The target is an N-acetyltransferase from a Clostridiales bacterium, possibly a single domain of it.

Target sequence: MDEVSIEFKGNKSVAFVGDSEIGVCEFNVLDGKWIIVHTEVNSNYRGSGIAKKLLDRVVAEARNKNIKIIPKCEYAIKVMVGKNEYSDVIE

Starting nanobody, numbered sequentially along the chain: EVQLVESGGGLVQAGDSLRLSCTASGRTSNLDTMAWFRQAPGKEREFVSVIDTRDGSTDYADSVRGRFSISADSAKNTVYLQMNSLKPEDTAVYYCAVSSFSKSYVRSRRGSSVHWGQGTQVTVSS

The two are predicted to dock like this:
Amino acid sequence: MDEVSIEFKGNKSVAFVGDSEIGVCEFNVLDGKWIIVHTEVNSNYRGSGIAKKLLDRVVAEARNKNIKIIPKCEYAIKVMVGKNEYSDVIE
Amino acid sequence: EVQLVESGGGLVQAGDSLRLSCTASGRTSNLDTMAWFRQAPGKEREFVSVIDTRDGSTDYADSVRGRFSISADSAKNTVYLQMNSLKPEDTAVYYCAVSSFSKSYVRSRRGSSVHWGQGTQVTVSS
Repeated sequence: MDEVSIEFKGNKSVAFVGDSEIGVCEFNVLDGKWIIVHTEVNSNYRGSGIAKKLLDRVVAEARNKNIKIIPKCEYAIKVMVGKNEYSDVIE
Repeated sequence: EVQLVESGGGLVQAGDSLRLSCTASGRTSNLDTMAWFRQAPGKEREFVSVIDTRDGSTDYADSVRGRFSISADSAKNTVYLQMNSLKPEDTAVYYCAVSSFSKSYVRSRRGSSVHWGQGTQVTVSS
């Protein structure tokens, strides 16, 4: 069964199916802020909301740590910029 | 579980050719990116080549471009590396890798988020 799990792993959130990584949302740390630089989901799993879950997992960690996010990858910009949902966490 | 078995390594003279192969088995259905890396003694593992098995597109390290050619046989879950005009500097253990991530991610993260083979030795004498 292709159950997807999402884990936070240091500088990224990762989606797994079994022992295989099939999605990622990755950030770099700069001056105490998180710069989201890459979001990717394997094409077999696109359209199922995994990219949003990966992003929101990073956002949840940033909120818990009172860290501001700068979205730099195309997906993160599209989802976060100008949206009330993320206004508390965007730099 | 994913297993990778490389073969085709050996000892050759400069100017010779070798063809490496790597067959993946187990849970391979989402592993559309196949790559080769190599590690010479005392050096870090470095990218050699990558193929996206869905569209056949490839990329190569500058040091091997024009001499090495990567290809895949999806029906056999096998990736190949044709190595021509071998030089002593090509001496290394060659590792197969497979991933569900894009060619650019696999290359830029030096093979993080991949399944690795156990490696095959290529030795090029002068």

Every structure and outcome here comes from prediction, and no affinity has been measured.

## Step 1: position 105

The binder's Y105, in CDR3, packs against the target's V24 and H38 and hydrogen-bonds to E26. What is the expected binding outcome of Y to N at position 105, relative to the starting design?

Binding is likely much impaired, and the variant cannot be placed reliably on the target. Asparagine is polar, but probably too short to replace the ring and reach E26. The starting design remains the incumbent.

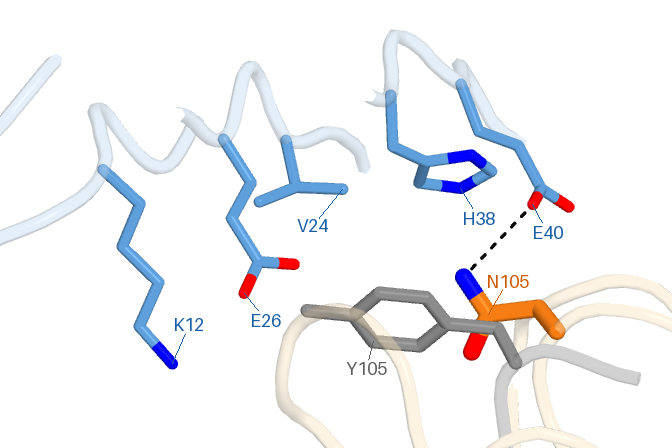
Y to N at position 105, with the old side chain gray, the new one orange and the target's K12, V24, E26, H38 and E40 blue. Dashes in these pictures mark polar contacts in a single prediction; the description keeps to bonds found in a majority of the models.

## Step 2: position 105

Phenylalanine has the ring that Y105 lays against the target's V24 and H38, without the hydroxyl that bonds to E26. Is predicted binding weaker or stronger with Y to F at position 105?

Far weaker, so the incumbent stays. No dependable complex emerges. Since only the hydroxyl is removed, its hydrogen bond appears to be central.

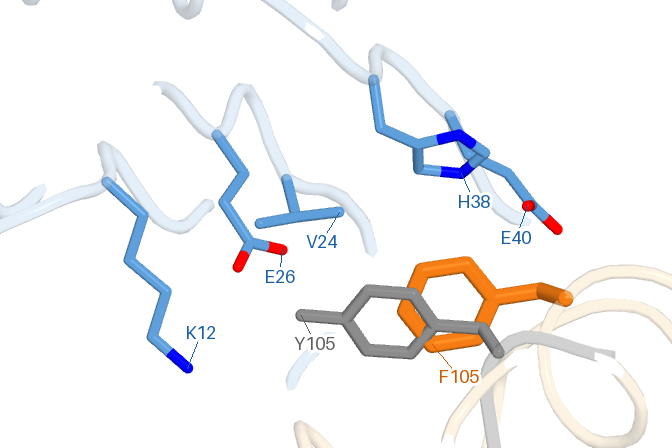
Y to F at position 105, beside the target's V24, E26 and H38.

## Step 3: position 102

S102, in CDR3, hydrogen-bonds to the target's E40 through both backbone and side chain. Does S to Q at position 102 strengthen the binder's modelled hold?

No, predicted binding gets far weaker, and the edit is dropped. The docking becomes uncertain. Glutamine may be too long to bond to E40 while the backbone stays close.

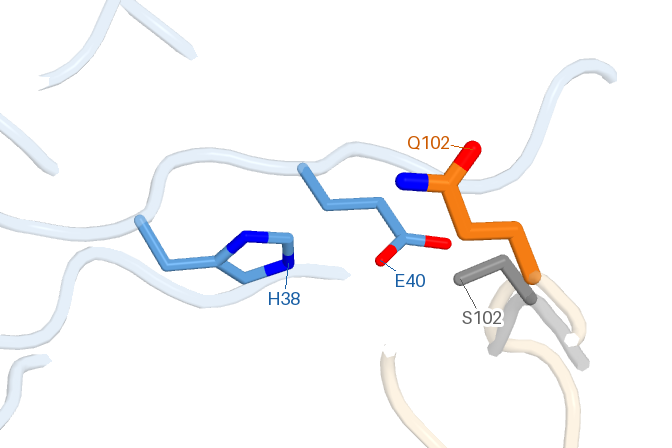
S to Q at position 102, beside the target's H38 and E40.

## Step 4: position 101

F101, in CDR3, rests on the target's E21, I22, G23, V24 and E40. Is F to L at position 101 neutral for predicted binding?

No, it is beneficial, and this variant becomes the incumbent. Leucine gives up V24 and keeps the other contacts. A smaller, more flexible hydrophobic group may fit this strand surface better.

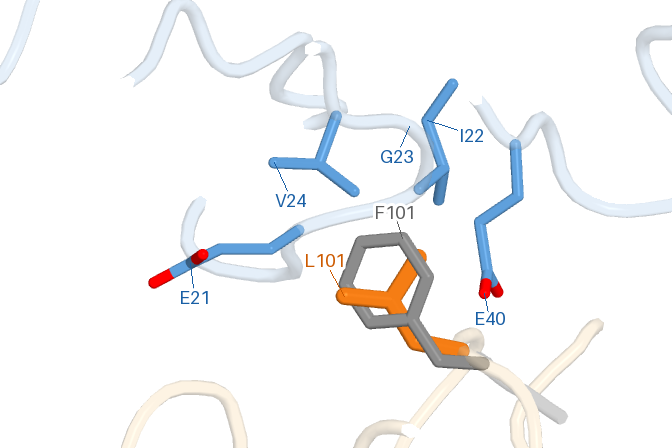
F to L at position 101, beside the target's E21, I22, G23, V24 and E40.

## Step 5: position 105

In the incumbent, Y105 still touches the target's V24, H38 and E26. Is Y to H at position 105 predicted to gain affinity?

No, computed affinity falls sharply, and tyrosine stays. The binder's placement is unresolved. Histidine offers a ring and a hydrogen-bond donor, but probably lacks the reach of tyrosine.

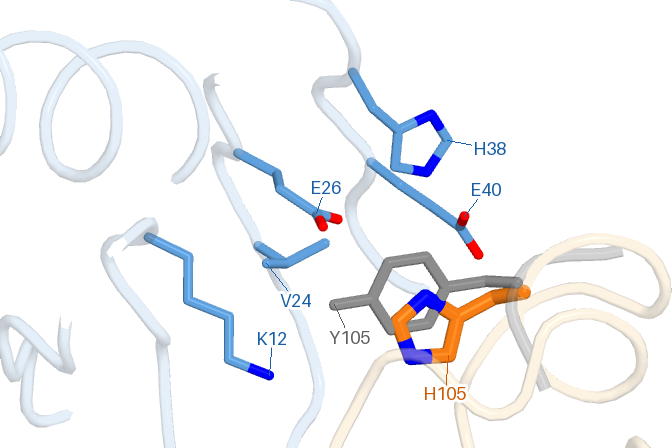
Y to H at position 105, beside the target's V24, E26 and H38.

## Step 6: positions 54, 109 and 113

R54, in CDR2, hydrogen-bonds to the target's S43 and N44. In CDR3, R109 forms a salt bridge with the target's E26, and S113 touches and hydrogen-bonds to E21. With R to D at position 54, R to L at position 109 and S to D at position 113 together, does predicted binding drop?

Yes, steeply, and none is kept. No trustworthy arrangement is found. Leucine cannot form the salt bridge, and the added negative charge may repel this acidic surface, but no single edit can be blamed.

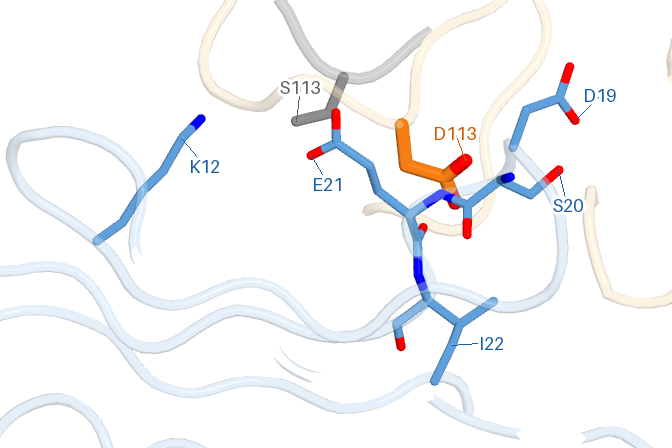
S to D at position 113, with the variant laid onto the earlier pose near the target's K12, D19 and E21.

## Step 7: position 105

The target's acidic E26 accepts a hydrogen bond from Y105, whose ring covers V24 and H38. How is Y to R at position 105 expected to bind relative to the incumbent?

Likely far worse, so it is set aside. The model settles on no clear complex. Arginine could in principle pair with E26, but the site seems to need tyrosine's ring and hydroxyl together.

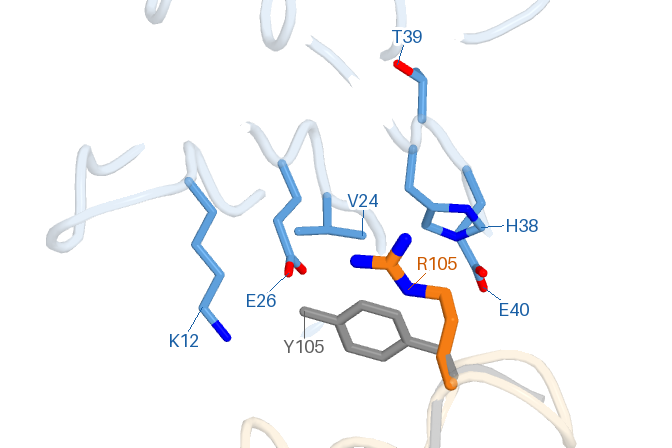
Y to R at position 105, with the variant laid onto the earlier pose near the target's V24, E26 and H38.

## Step 8: position 112

S112, in CDR3, only grazes the target's K12 and E21. Is modelled binding weaker or stronger with S to D at position 112?

Neither, and the incumbent stands. Aspartate gains a salt bridge with K12. The cost of shedding water, or the nearby E21, may cancel the benefit.

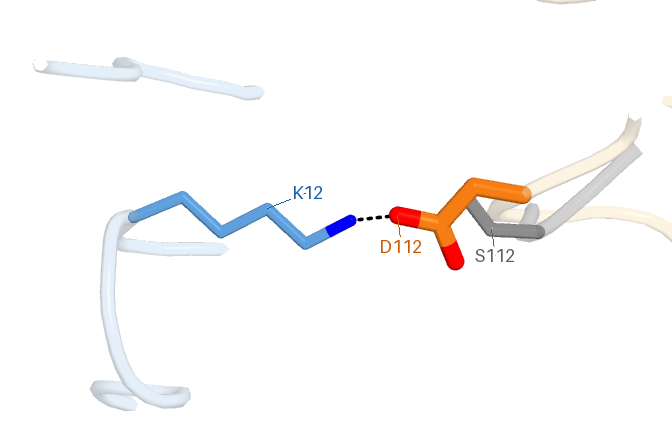
S to D at position 112, beside the target's K12.

## Step 9: positions 30, 100 and 110

N30, in CDR1, hydrogen-bonds to the target's N44 and Y45 and leans on Y45. In CDR3, S100 contacts the target's I22, while R110 has no lasting partner. The backbones of N30 and S100 both bond to the target's N42. Do N to W at position 30, S to G at position 100 and R to G at position 110 together strengthen the predicted hold?

Yes, they strengthen it, and all three enter the incumbent. W30 spreads over the target's V17, I22, N44 and Y45, G100 gives up I22, and G110 makes no stable contact. Both backbone bonds to N42 survive. Broader packing or a freer loop could help, but the credit belongs to the set.

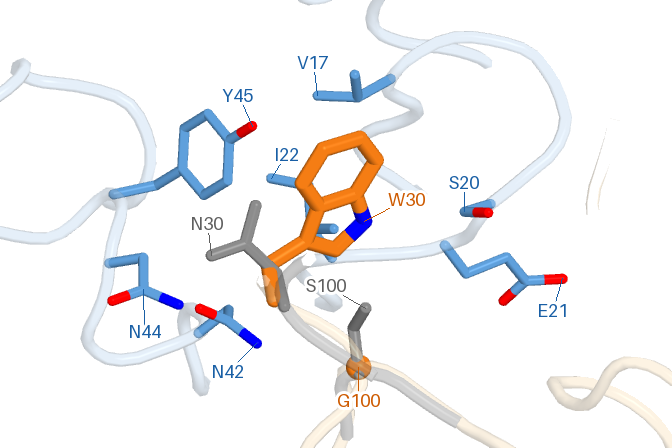
N to W at position 30 and S to G at position 100, beside the target's V17, I22, N42, N44 and Y45.

## Step 10: position 30

W30 now covers the target's V17, I22, N44 and Y45, with its backbone bonded to N42. Is W to Q at position 30 neutral for computed binding?

Yes, roughly neutral, and the incumbent keeps tryptophan. Glutamine retains I22, Y45 and the backbone bond, which suggests that the large ring is dispensable.

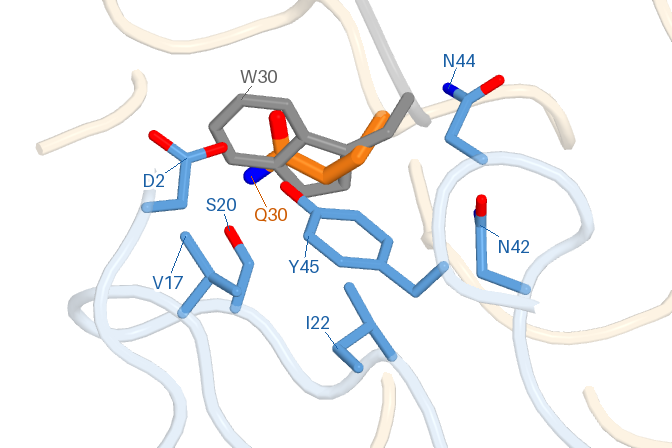
W to Q at position 30, beside the target's V17, I22, N42, N44 and Y45.

## Step 11: position 31

L31, in CDR1, just brushes the target's S20. Is L to F at position 31 a predicted gain in affinity?

No, computed affinity is about unchanged, and leucine stays. Phenylalanine finds no consistent partner, although the binder's R54 gains a hydrogen bond to the target's N44. Position 31 probably contributes little directly.

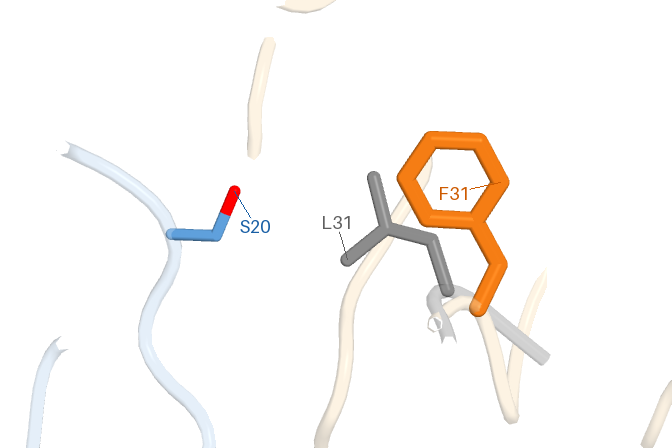
L to F at position 31, beside the target's S20.

## Step 12: position 113

S113 hydrogen-bonds to the target's E21. With S to G at position 113, does modelled binding drop?

No, it climbs, giving a new incumbent. Glycine loses the bond and only skims E21, so the contacts do not explain the gain. Extra backbone freedom may let CDR3 settle better.

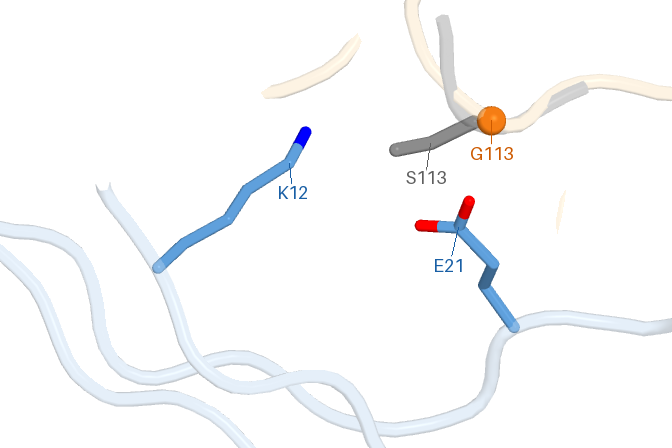
S to G at position 113, beside the target's K12 and E21.

## Step 13: position 101

L101 lies against the target's E21, I22, G23 and E40. What is expected of L to F at position 101, relative to the incumbent?

Binding is likely impaired, so leucine is retained. The ring regains V24 but loses I22. Elsewhere, the binder's R54 loses its packing against the target's S43, and Y105 loses a hydrogen bond to the target's K12. As in step 4, leucine seems the better fit.

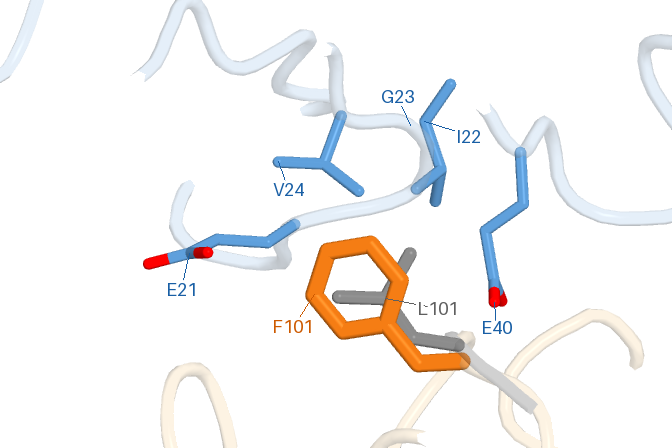
L to F at position 101, beside the target's E21, I22, G23, V24 and E40.

## Step 14: position 100

G100 meets the target through a backbone hydrogen bond to N42. Is predicted binding weaker or stronger with G to V at position 100?

Much weaker, and glycine stays. The binding geometry becomes doubtful. Branched valine probably crowds a spot that accommodates serine or glycine.

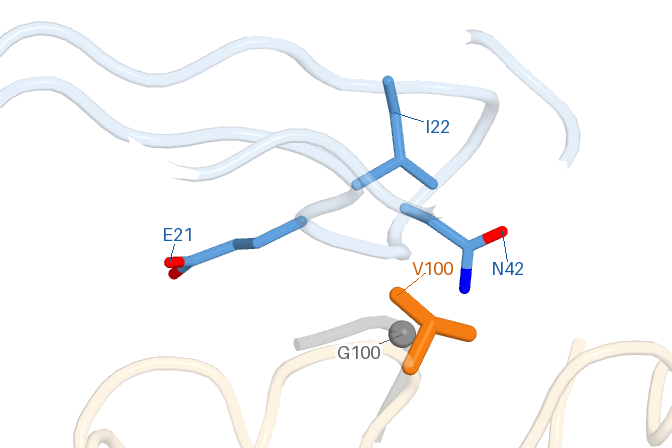
G to V at position 100, beside the target's E21, I22 and N42.

## Step 15: position 113

G113 makes only glancing contact with the target's E21. Does G to R at position 113 strengthen the computed hold?

No, it becomes far weaker, and the incumbent is unchanged. Arginine forms a salt bridge with the target's E7 and approaches the like-charged K9. Both lie outside the usual site, suggesting that the bulky side chain displaces the binder.

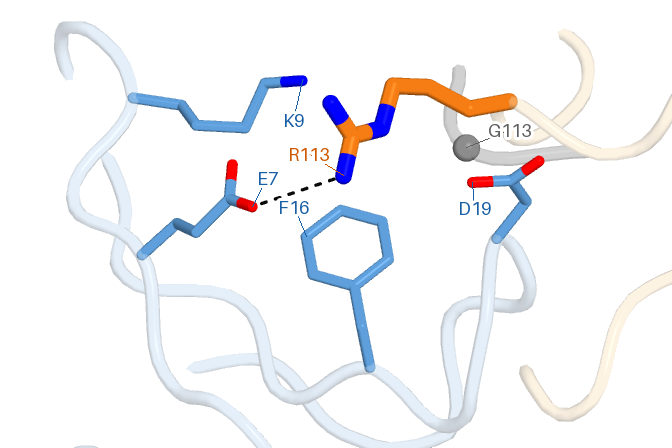
G to R at position 113, with the old binder laid onto the new pose near the target's E7, K9, F16 and D19.

## Step 16: position 54

R54 now rests against the target's S43, close to the like-charged R46. Is R to Y at position 54 neutral for predicted binding?

No, it is detrimental, and arginine stays. Tyrosine makes no persistent contact. The binder's W30 gains packing against the target's Y45, but S29 and D32 lose hydrogen bonds to the target's N44 and S43, respectively. Those losses may outweigh any relief from repulsion.

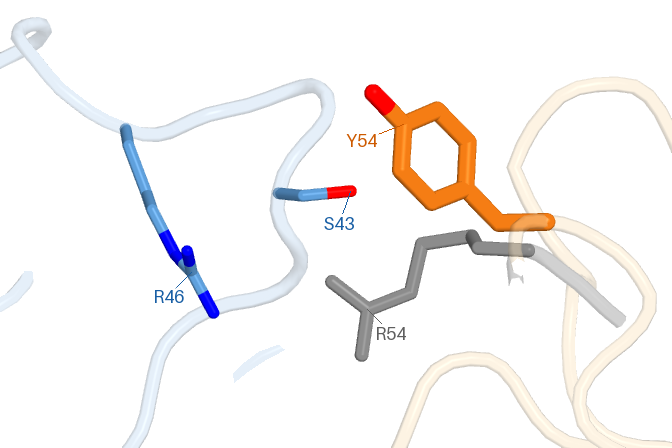
R to Y at position 54, beside the target's S43 and R46.

## Step 17: position 109

R109 lies against the target's E26 and forms a salt bridge with it. Is R to K at position 109 expected to gain affinity?

No, predicted affinity holds about level, and arginine is kept. Lysine preserves the salt bridge, so the charge probably matters more than the shape. Elsewhere, the binder's R27 gains contact with the target's V17, and Y105 loses its bond to the target's K12.

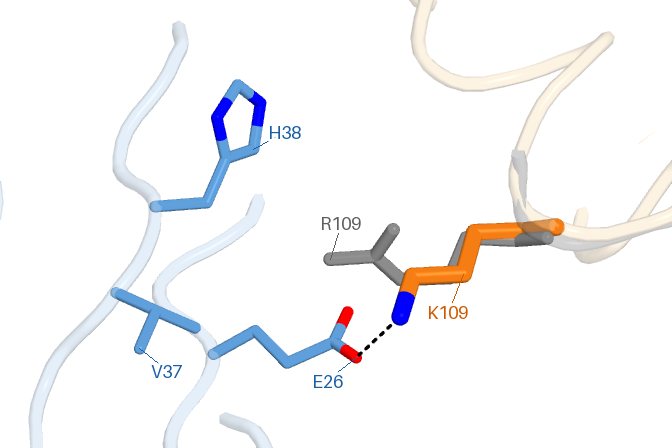
R to K at position 109, beside the target's E26, V37 and H38.

## The resulting design

The best design comes from step 12 and is predicted to bind far better than the start, with a confidently modelled interface. It carries N to W at position 30, S to G at position 100, F to L at position 101, R to G at position 110 and S to G at position 113.

Final sequence: EVQLVESGGGLVQAGDSLRLSCTASGRTSWLDTMAWFRQAPGKEREFVSVIDTRDGSTDYADSVRGRFSISADSAKNTVYLQMNSLKPEDTAVYYCAVSGLSKSYVRSRGGSGVHWGQGTQVTVSS

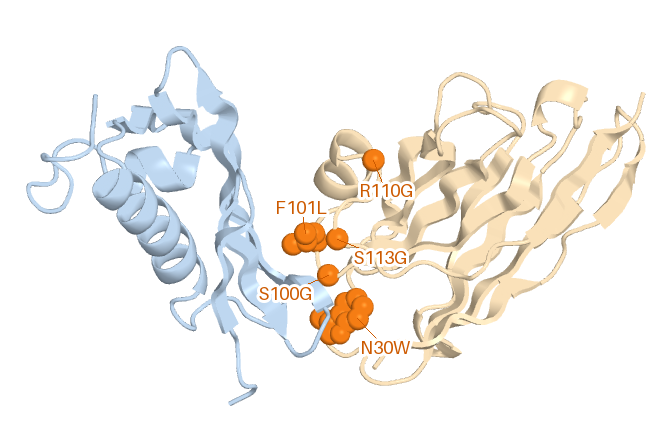
The final complex, with the target pale blue, the binder pale orange and the side chains that differ from the start as orange spheres.

The predictions favor a CDR3 fitted closely to the target's strands. They call for tyrosine at 105, packing against the target's V24 and H38 and bonding to E26 and K12. They also favor serine at 102 for the target's E40, leucine at 101 over E21 to G23, and glycine at 100 and 113. At 109, arginine and lysine serve about equally opposite E26.

Around the target's N42 to N44 loop, the modelled interface uses hydrogen bonds from the binder's S29, W30, D32 and G100, with R54 against S43. Positions 30, 31 and 112 tolerate the alternatives tried without a predicted gain.

The predictions argue against replacing Y105, adding bulk at 100, 101, 102 or 113, or putting tyrosine at 54. They also disfavor the combined edits that make the binder more acidic and remove the charge at 109.